Reshaping a minibinder for a PRD domain-containing protein

The target, a PRD domain-containing protein from Actinomycetes: MEEELEEKLALRIQLFRESGQVRAEVAEFVEGELRRLARAGLPVSEETAGMLTSHLMMALNRLLNGESLEDPAAGDQMAAELAARPGAVRLARQMSVRAEQALGTAPLPEAETGYLAMHLAVLAQRGPAAGAGEGVREGTPVQQNGEQP

The starting binder, 64 residues long: MTPEEEIRELHRRDFLALARWLHRRIGDVEETIRLAQRIFASAFPDVEPPPPEWVREFLREQDR

The target site is mostly helical, mixing nonpolar and aromatic side chains, such as Phe16, Met51, Tyr115 and Val122, with charged ones, such as Arg12, Arg85, Glu112 and Arg126. The binder meets it with two helices and a loop. All structures and outcomes here come from computation, not experiment. Each mutant is made by swaps in the baseline, the best binder so far, and is compared with it.

Problem. Leu10 in binder helix 1 rests against target Arg12, and Ile39 in helix 2 against target Tyr115. Does Leu10Glu + Ile39Leu hurt predicted binding?

Solution. Yes, badly. The mutant cannot be placed reliably on the target, so no contacts explain the loss, and neither swap can be singled out.

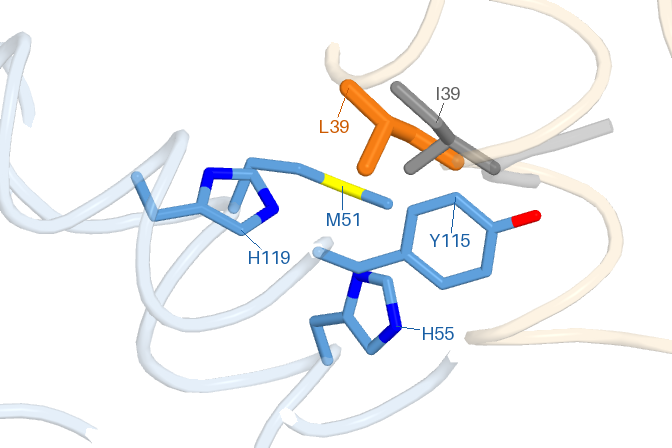
Ile39Leu, with the old side chain gray, the new one orange, and target Met51, His55, Tyr115 and His119 blue. Here and below, any dashes link polar atoms that lie close in one sampled model; the text follows the consensus of the predictions, so the two can differ.

Problem. Binder Leu10 meets target Arg12, while Ala43 in helix 2 sits against target His55. Will the target be bound less tightly after Leu10Gln + Ala43His?

Solution. Yes, far less tightly, the prediction says, and the bound arrangement is uncertain. Histidine may crowd a space suited to alanine, though losing the leucine could also matter.

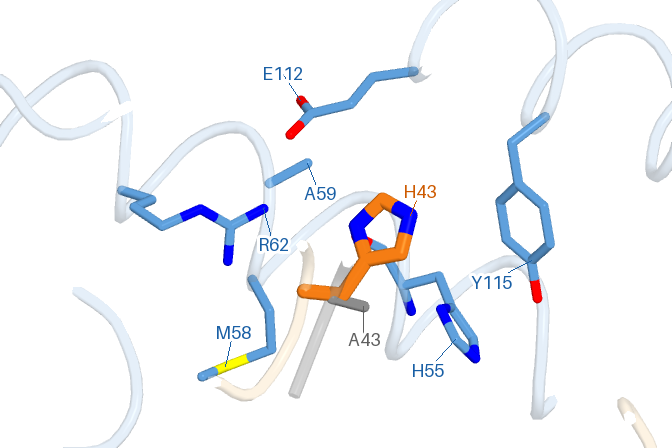
Ala43His near target His55, Met58, Arg62 and Tyr115.

Problem. Trp21 in binder helix 1 covers target Met118 and Val122, and Glu31 in helix 2 grazes target Gln77. In which direction does Trp21Tyr + Glu31Lys push predicted binding?

Solution. Nowhere; it roughly stays put, and the baseline stands. Tyr21 meets target Val122 and Gln125, Lys31 remains peripheral, and binder Arg25 loses its hydrogen bond to that glutamine. Tryptophan itself seems dispensable here.

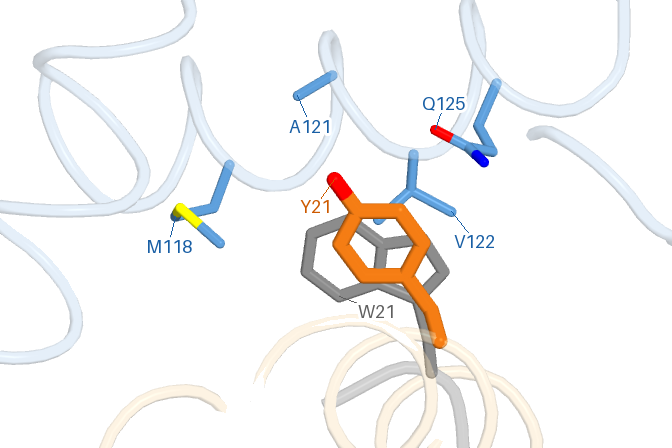
Trp21Tyr beside target Met118, Ala121, Val122 and Gln125.

Problem. In the binder's loop, Phe44 lies against target Ser54 and Met58, and Pro45 brushes target Arg62. Is the Phe44Gln + Pro45Ile mutant going to bind worse?

Solution. Yes, it is predicted to bind far worse, with no dependable placement. Losing a hydrophobic ring, the proline's rigidity, or both may be responsible.

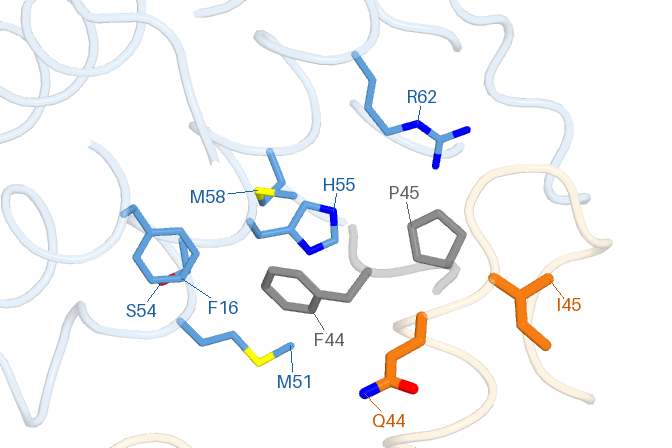
Phe44Gln + Pro45Ile laid onto the earlier design's pose, near target Phe16, Ser54, Met58 and Arg62.

Problem. Binder Leu10 touches target Arg12, and binder Phe44 touches target Ser54 and Met58. Is Leu10Ile + Phe44Ile likely to be harmful to binding?

Solution. Yes, harm is predicted, and the mutant's position is unclear. Both side chains stay hydrophobic, which suggests that shape matters at one or both positions.

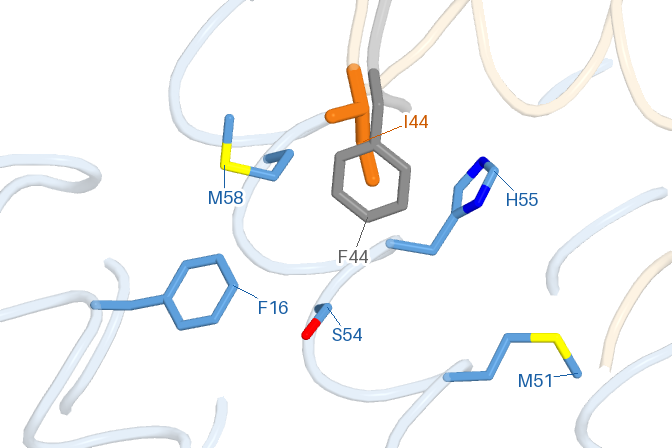
Phe44Ile among target Phe16, Met51, Ser54 and Met58.

Problem. Ser42 in binder helix 2 touches target Tyr115 and hydrogen-bonds to target Glu112 and, through its backbone, target Arg62. Neighboring Ala43 meets target His55. For binding, is Ser42Tyr + Ala43Asn an upgrade or a downgrade?

Solution. A predicted downgrade. Tyr42 spreads over target Leu69, Asp71, Glu112 and Tyr115 but loses serine's hydrogen bonds. Asn43 hydrogen-bonds to target His55 and, by its backbone, target Arg62. The new contacts apparently cannot offset enlarging two closely fitted residues.

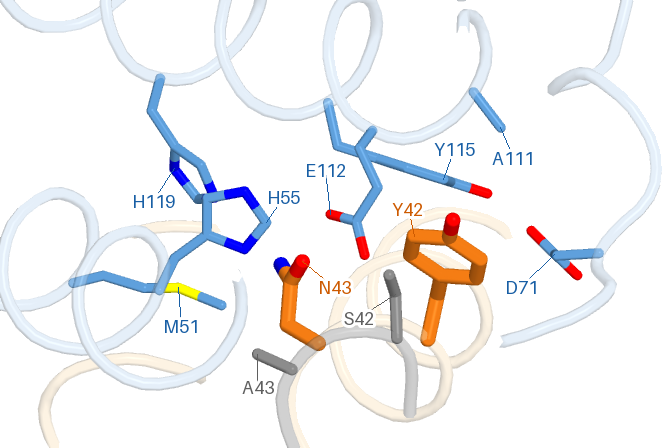
Ser42Tyr + Ala43Asn with target His55, Asp71, Glu112 and Tyr115.

Problem. Arg38 in binder helix 2 hydrogen-bonds to the target's loop backbone at Ala73 and Ala74. Does Arg38Leu hurt binding?

Solution. No, computed binding is essentially unchanged, and the swap is not kept. Leu38 leans on target Pro72 and Ala74, so nonpolar contact seems to compensate for the lost hydrogen bonds.

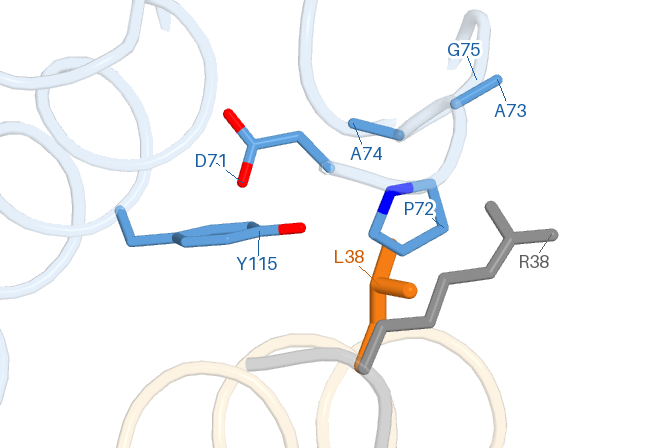
Arg38Leu beside target Pro72, Ala73, Ala74 and Tyr115.

Problem. Arg25 in binder helix 1 touches target Glu81, hydrogen-bonds to target Gln125 and lies near target Arg85. Will the target be bound less tightly after Arg25Leu?

Solution. No, more tightly in the prediction, and this becomes the baseline. Leu25 settles against target Arg85 and Gln125. Elsewhere, binder Phe44 gains target Met51, while binder Trp21 loses target Met118. Leucine probably helps by removing repulsion between two positive charges while still filling the space.

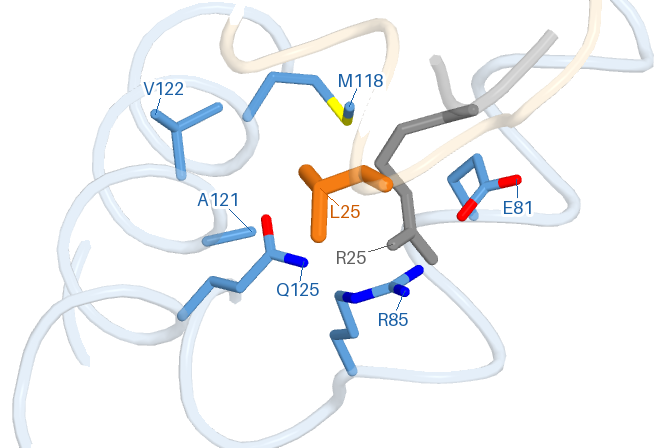
Arg25Leu near target Glu81, Arg85, Val122 and Gln125.

Problem. Binder Trp21 now touches target Val122 and Arg126, while binder Arg38 hydrogen-bonds to the backbone of target Ala73 and touches target Ala74. In which direction does Trp21Asp + Arg38Val push predicted binding?

Solution. Upward, and both swaps join the baseline. Asp21 keeps target Val122 and forms a salt bridge with target Arg126, while Val38 meets target Pro72, Ala74 and Tyr115. Charge pairing and compact nonpolar packing are both plausible causes, but they cannot be separated.

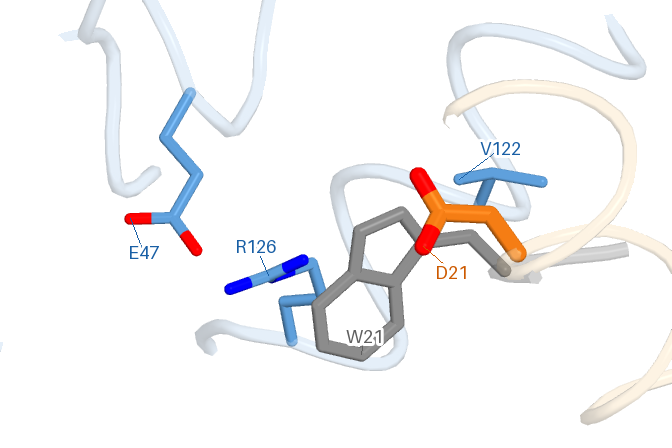
Trp21Asp with target Glu47, Val122 and Arg126.

Problem. His11 in binder helix 1 now has no lasting target contact, and binder Asp21 touches target Val122 and pairs with target Arg126. Is the His11Gln + Asp21Gly mutant going to bind worse?

Solution. No, it is predicted to bind better, and both swaps carry forward. Gln11 finds no steady partner, and Gly21 only skims target Val122 and Gln125. Binder Leu25 gains target Ala121, while some contacts elsewhere disappear. The contacts do not readily explain the gain, but the salt bridge is evidently not essential.

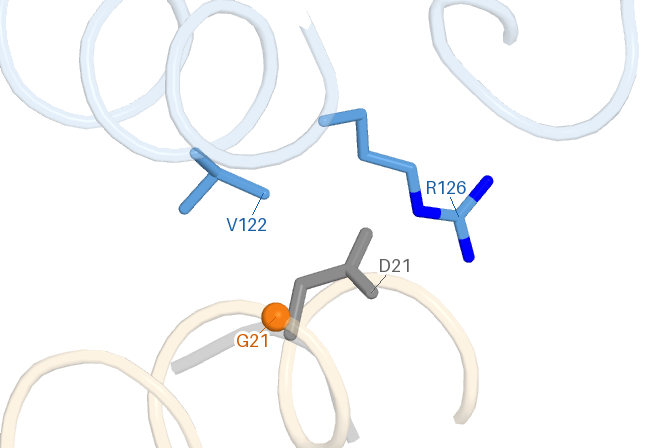
Asp21Gly beside target Val122 and Arg126.

Problem. Arg13 in binder helix 1 forms a salt bridge with target Glu46. Is Arg13Lys likely to be harmful to binding?

Solution. No, it is predicted to be about neutral, and the baseline stays. Lys13 has no persistent target contact, while binder Phe44 picks up target Met58. This bridge probably contributes little, as is common for ion pairs exposed to water.

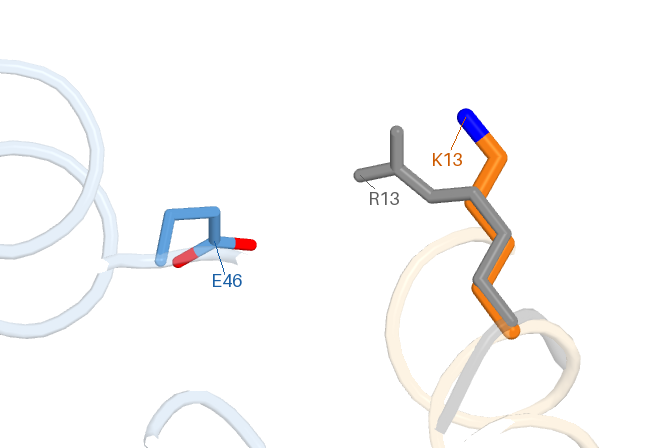
Arg13Lys near target Glu46.

Problem. Binder Val38 and Ser42 both touch target Tyr115, and the serine hydrogen-bonds to target His55, Glu112 and, through its backbone, Arg62. For predicted binding, is Val38Arg + Ser42Ala an upgrade or a downgrade?

Solution. Neither; it is a sideways move and is not adopted. Both residues keep target Tyr115. Ala42 retains only its backbone hydrogen bond, while Arg38 reaches target Pro72 and bonds to the backbone of target Ala73. Either the serine hydroxyl matters little, or gains elsewhere mask its loss.

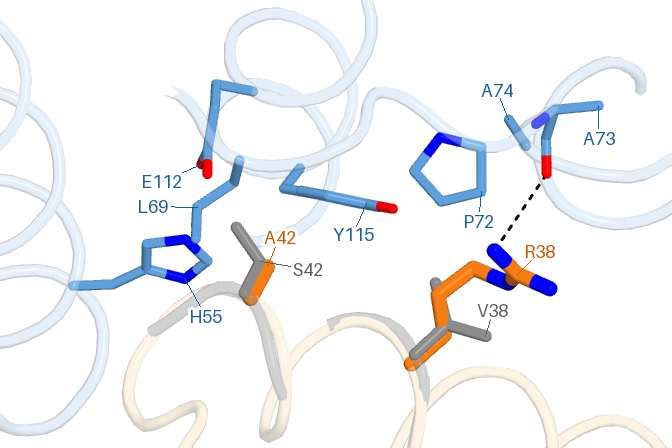
Val38Arg + Ser42Ala among target His55, Pro72, Ala73, Glu112 and Tyr115.

Problem. Binder Gly21 skims target Val122 and Gln125, and binder Phe44 now rests on target Phe16 and Ser54. Does Gly21Asn + Phe44Gln hurt predicted binding?

Solution. Yes, severely. Asn21 meets target Val122, but Gln44 hardly reaches target Met58, and binder Arg13 and Ile26 lose target Glu46 and Glu81, respectively. The missing ring is the likelier cause, given the earlier losses with Phe44 replaced, though none isolates it.

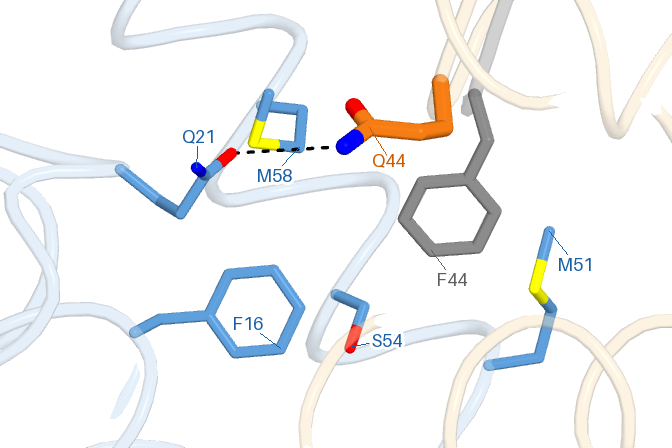
Phe44Gln near target Phe16, Met51, Ser54 and Met58.

Problem. Binder Leu25 nestles among target Arg85, Ala121, Val122 and Gln125, and binder Ala43 touches target His55. Will the target be bound less tightly after Leu25Val + Ala43Ile?

Solution. Yes, much less tightly, as modelled. Val25 keeps only target Val122. Ile43 adds target Met51 and Met58, but binder Ser42 loses its hydrogen bond to target His55. Valine may be too short, isoleucine too bulky, or both.

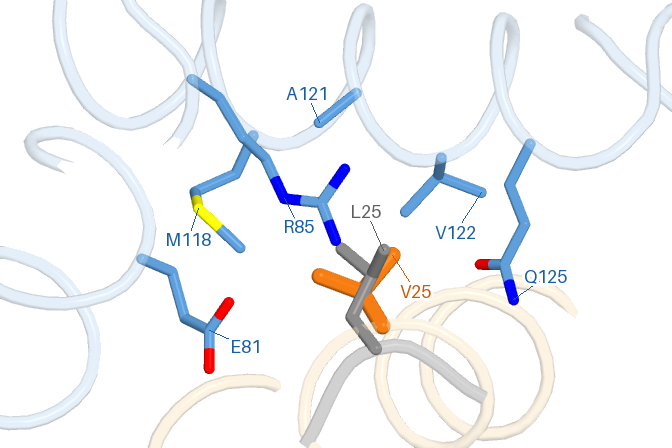
Leu25Val with target Arg85, Ala121, Val122 and Gln125.

Problem. Asp14 in binder helix 1 forms a salt bridge with target Arg12 and touches target Met51. In which direction does Asp14Arg push predicted binding?

Solution. Steeply downward. Arg14 brings a positive charge close to target Arg12 and pairs with target Glu46, which binder Arg13 gives up. Turning attraction into repulsion probably costs far more than the new bridge returns.

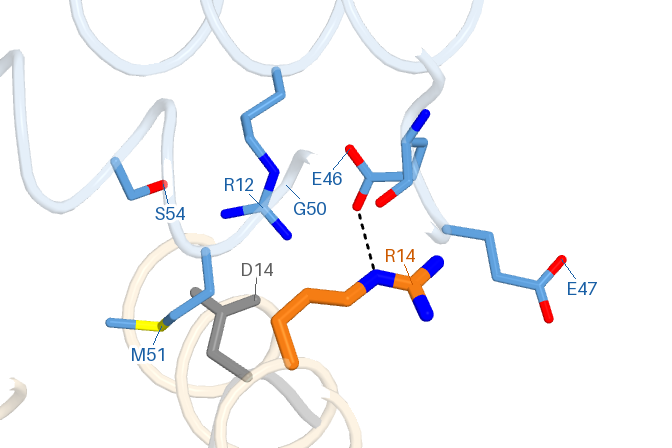
Asp14Arg among target Arg12, Glu46, Gly50 and Met51.

Problem. Binder Val38 and Ser42 lie against target Tyr115, with the serine hydrogen-bonded to target His55, Arg62 and Glu112. For binding, is Val38Leu + Ser42Trp an upgrade or a downgrade?

Solution. A computed downgrade. Leu38 adds target Pro72. Trp42 stretches along the target loop from Leu69 to Pro72 and keeps the hydrogen bonds except that to target His55. Since leucine at 38 is neutral in an earlier baseline, suspicion falls on tryptophan's bulk.

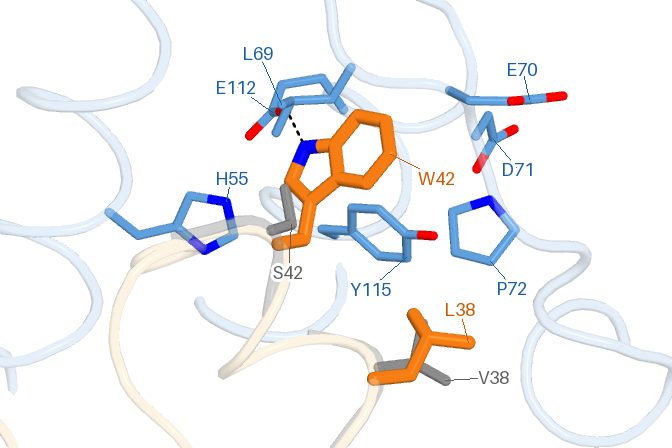
Val38Leu + Ser42Trp beside target His55, Leu69, Pro72, Glu112 and Tyr115.

The best design carries His11Gln + Trp21Gly + Arg25Leu + Arg38Val and is predicted to bind far better than the start: MTPEEEIRELQRRDFLALARGLHRLIGDVEETIRLAQVIFASAFPDVEPPPPEWVREFLREQDR

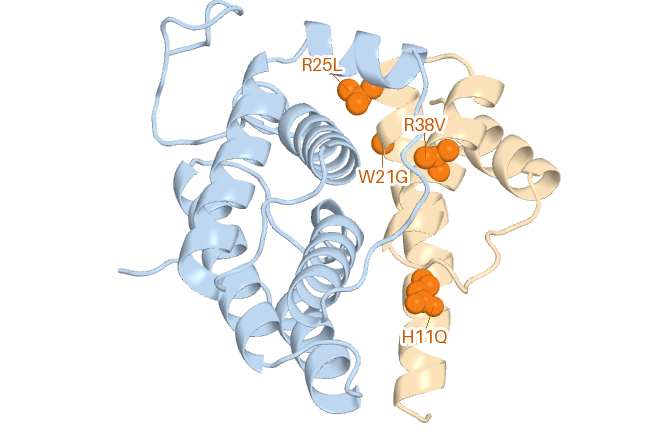
The final complex, with the target pale blue, the binder pale orange and the changed side chains as orange spheres.

What, then, does this target want? In binder helix 1, the predictions favor a negative charge at 14, facing target Arg12, and an uncharged side chain with leucine's reach at 25, beside target Arg85. Single swaps argue against arginine at either position. Glycine at 21 and glutamine at 11 are favored as a pair, for reasons that remain unclear.

On the less certain evidence of paired swaps, the predictions favor leucine at binder position 10, small residues at 42 and 43 against target His55 and Tyr115, and phenylalanine at 44 near target Phe16 and Ser54. Binder position 38 accepts valine, leucine or arginine, and 13 tolerates lysine. The changes to avoid are removing the ring at 44, shortening Leu25, and adding bulk at 42 or 43, even when that bulk touches more of the target.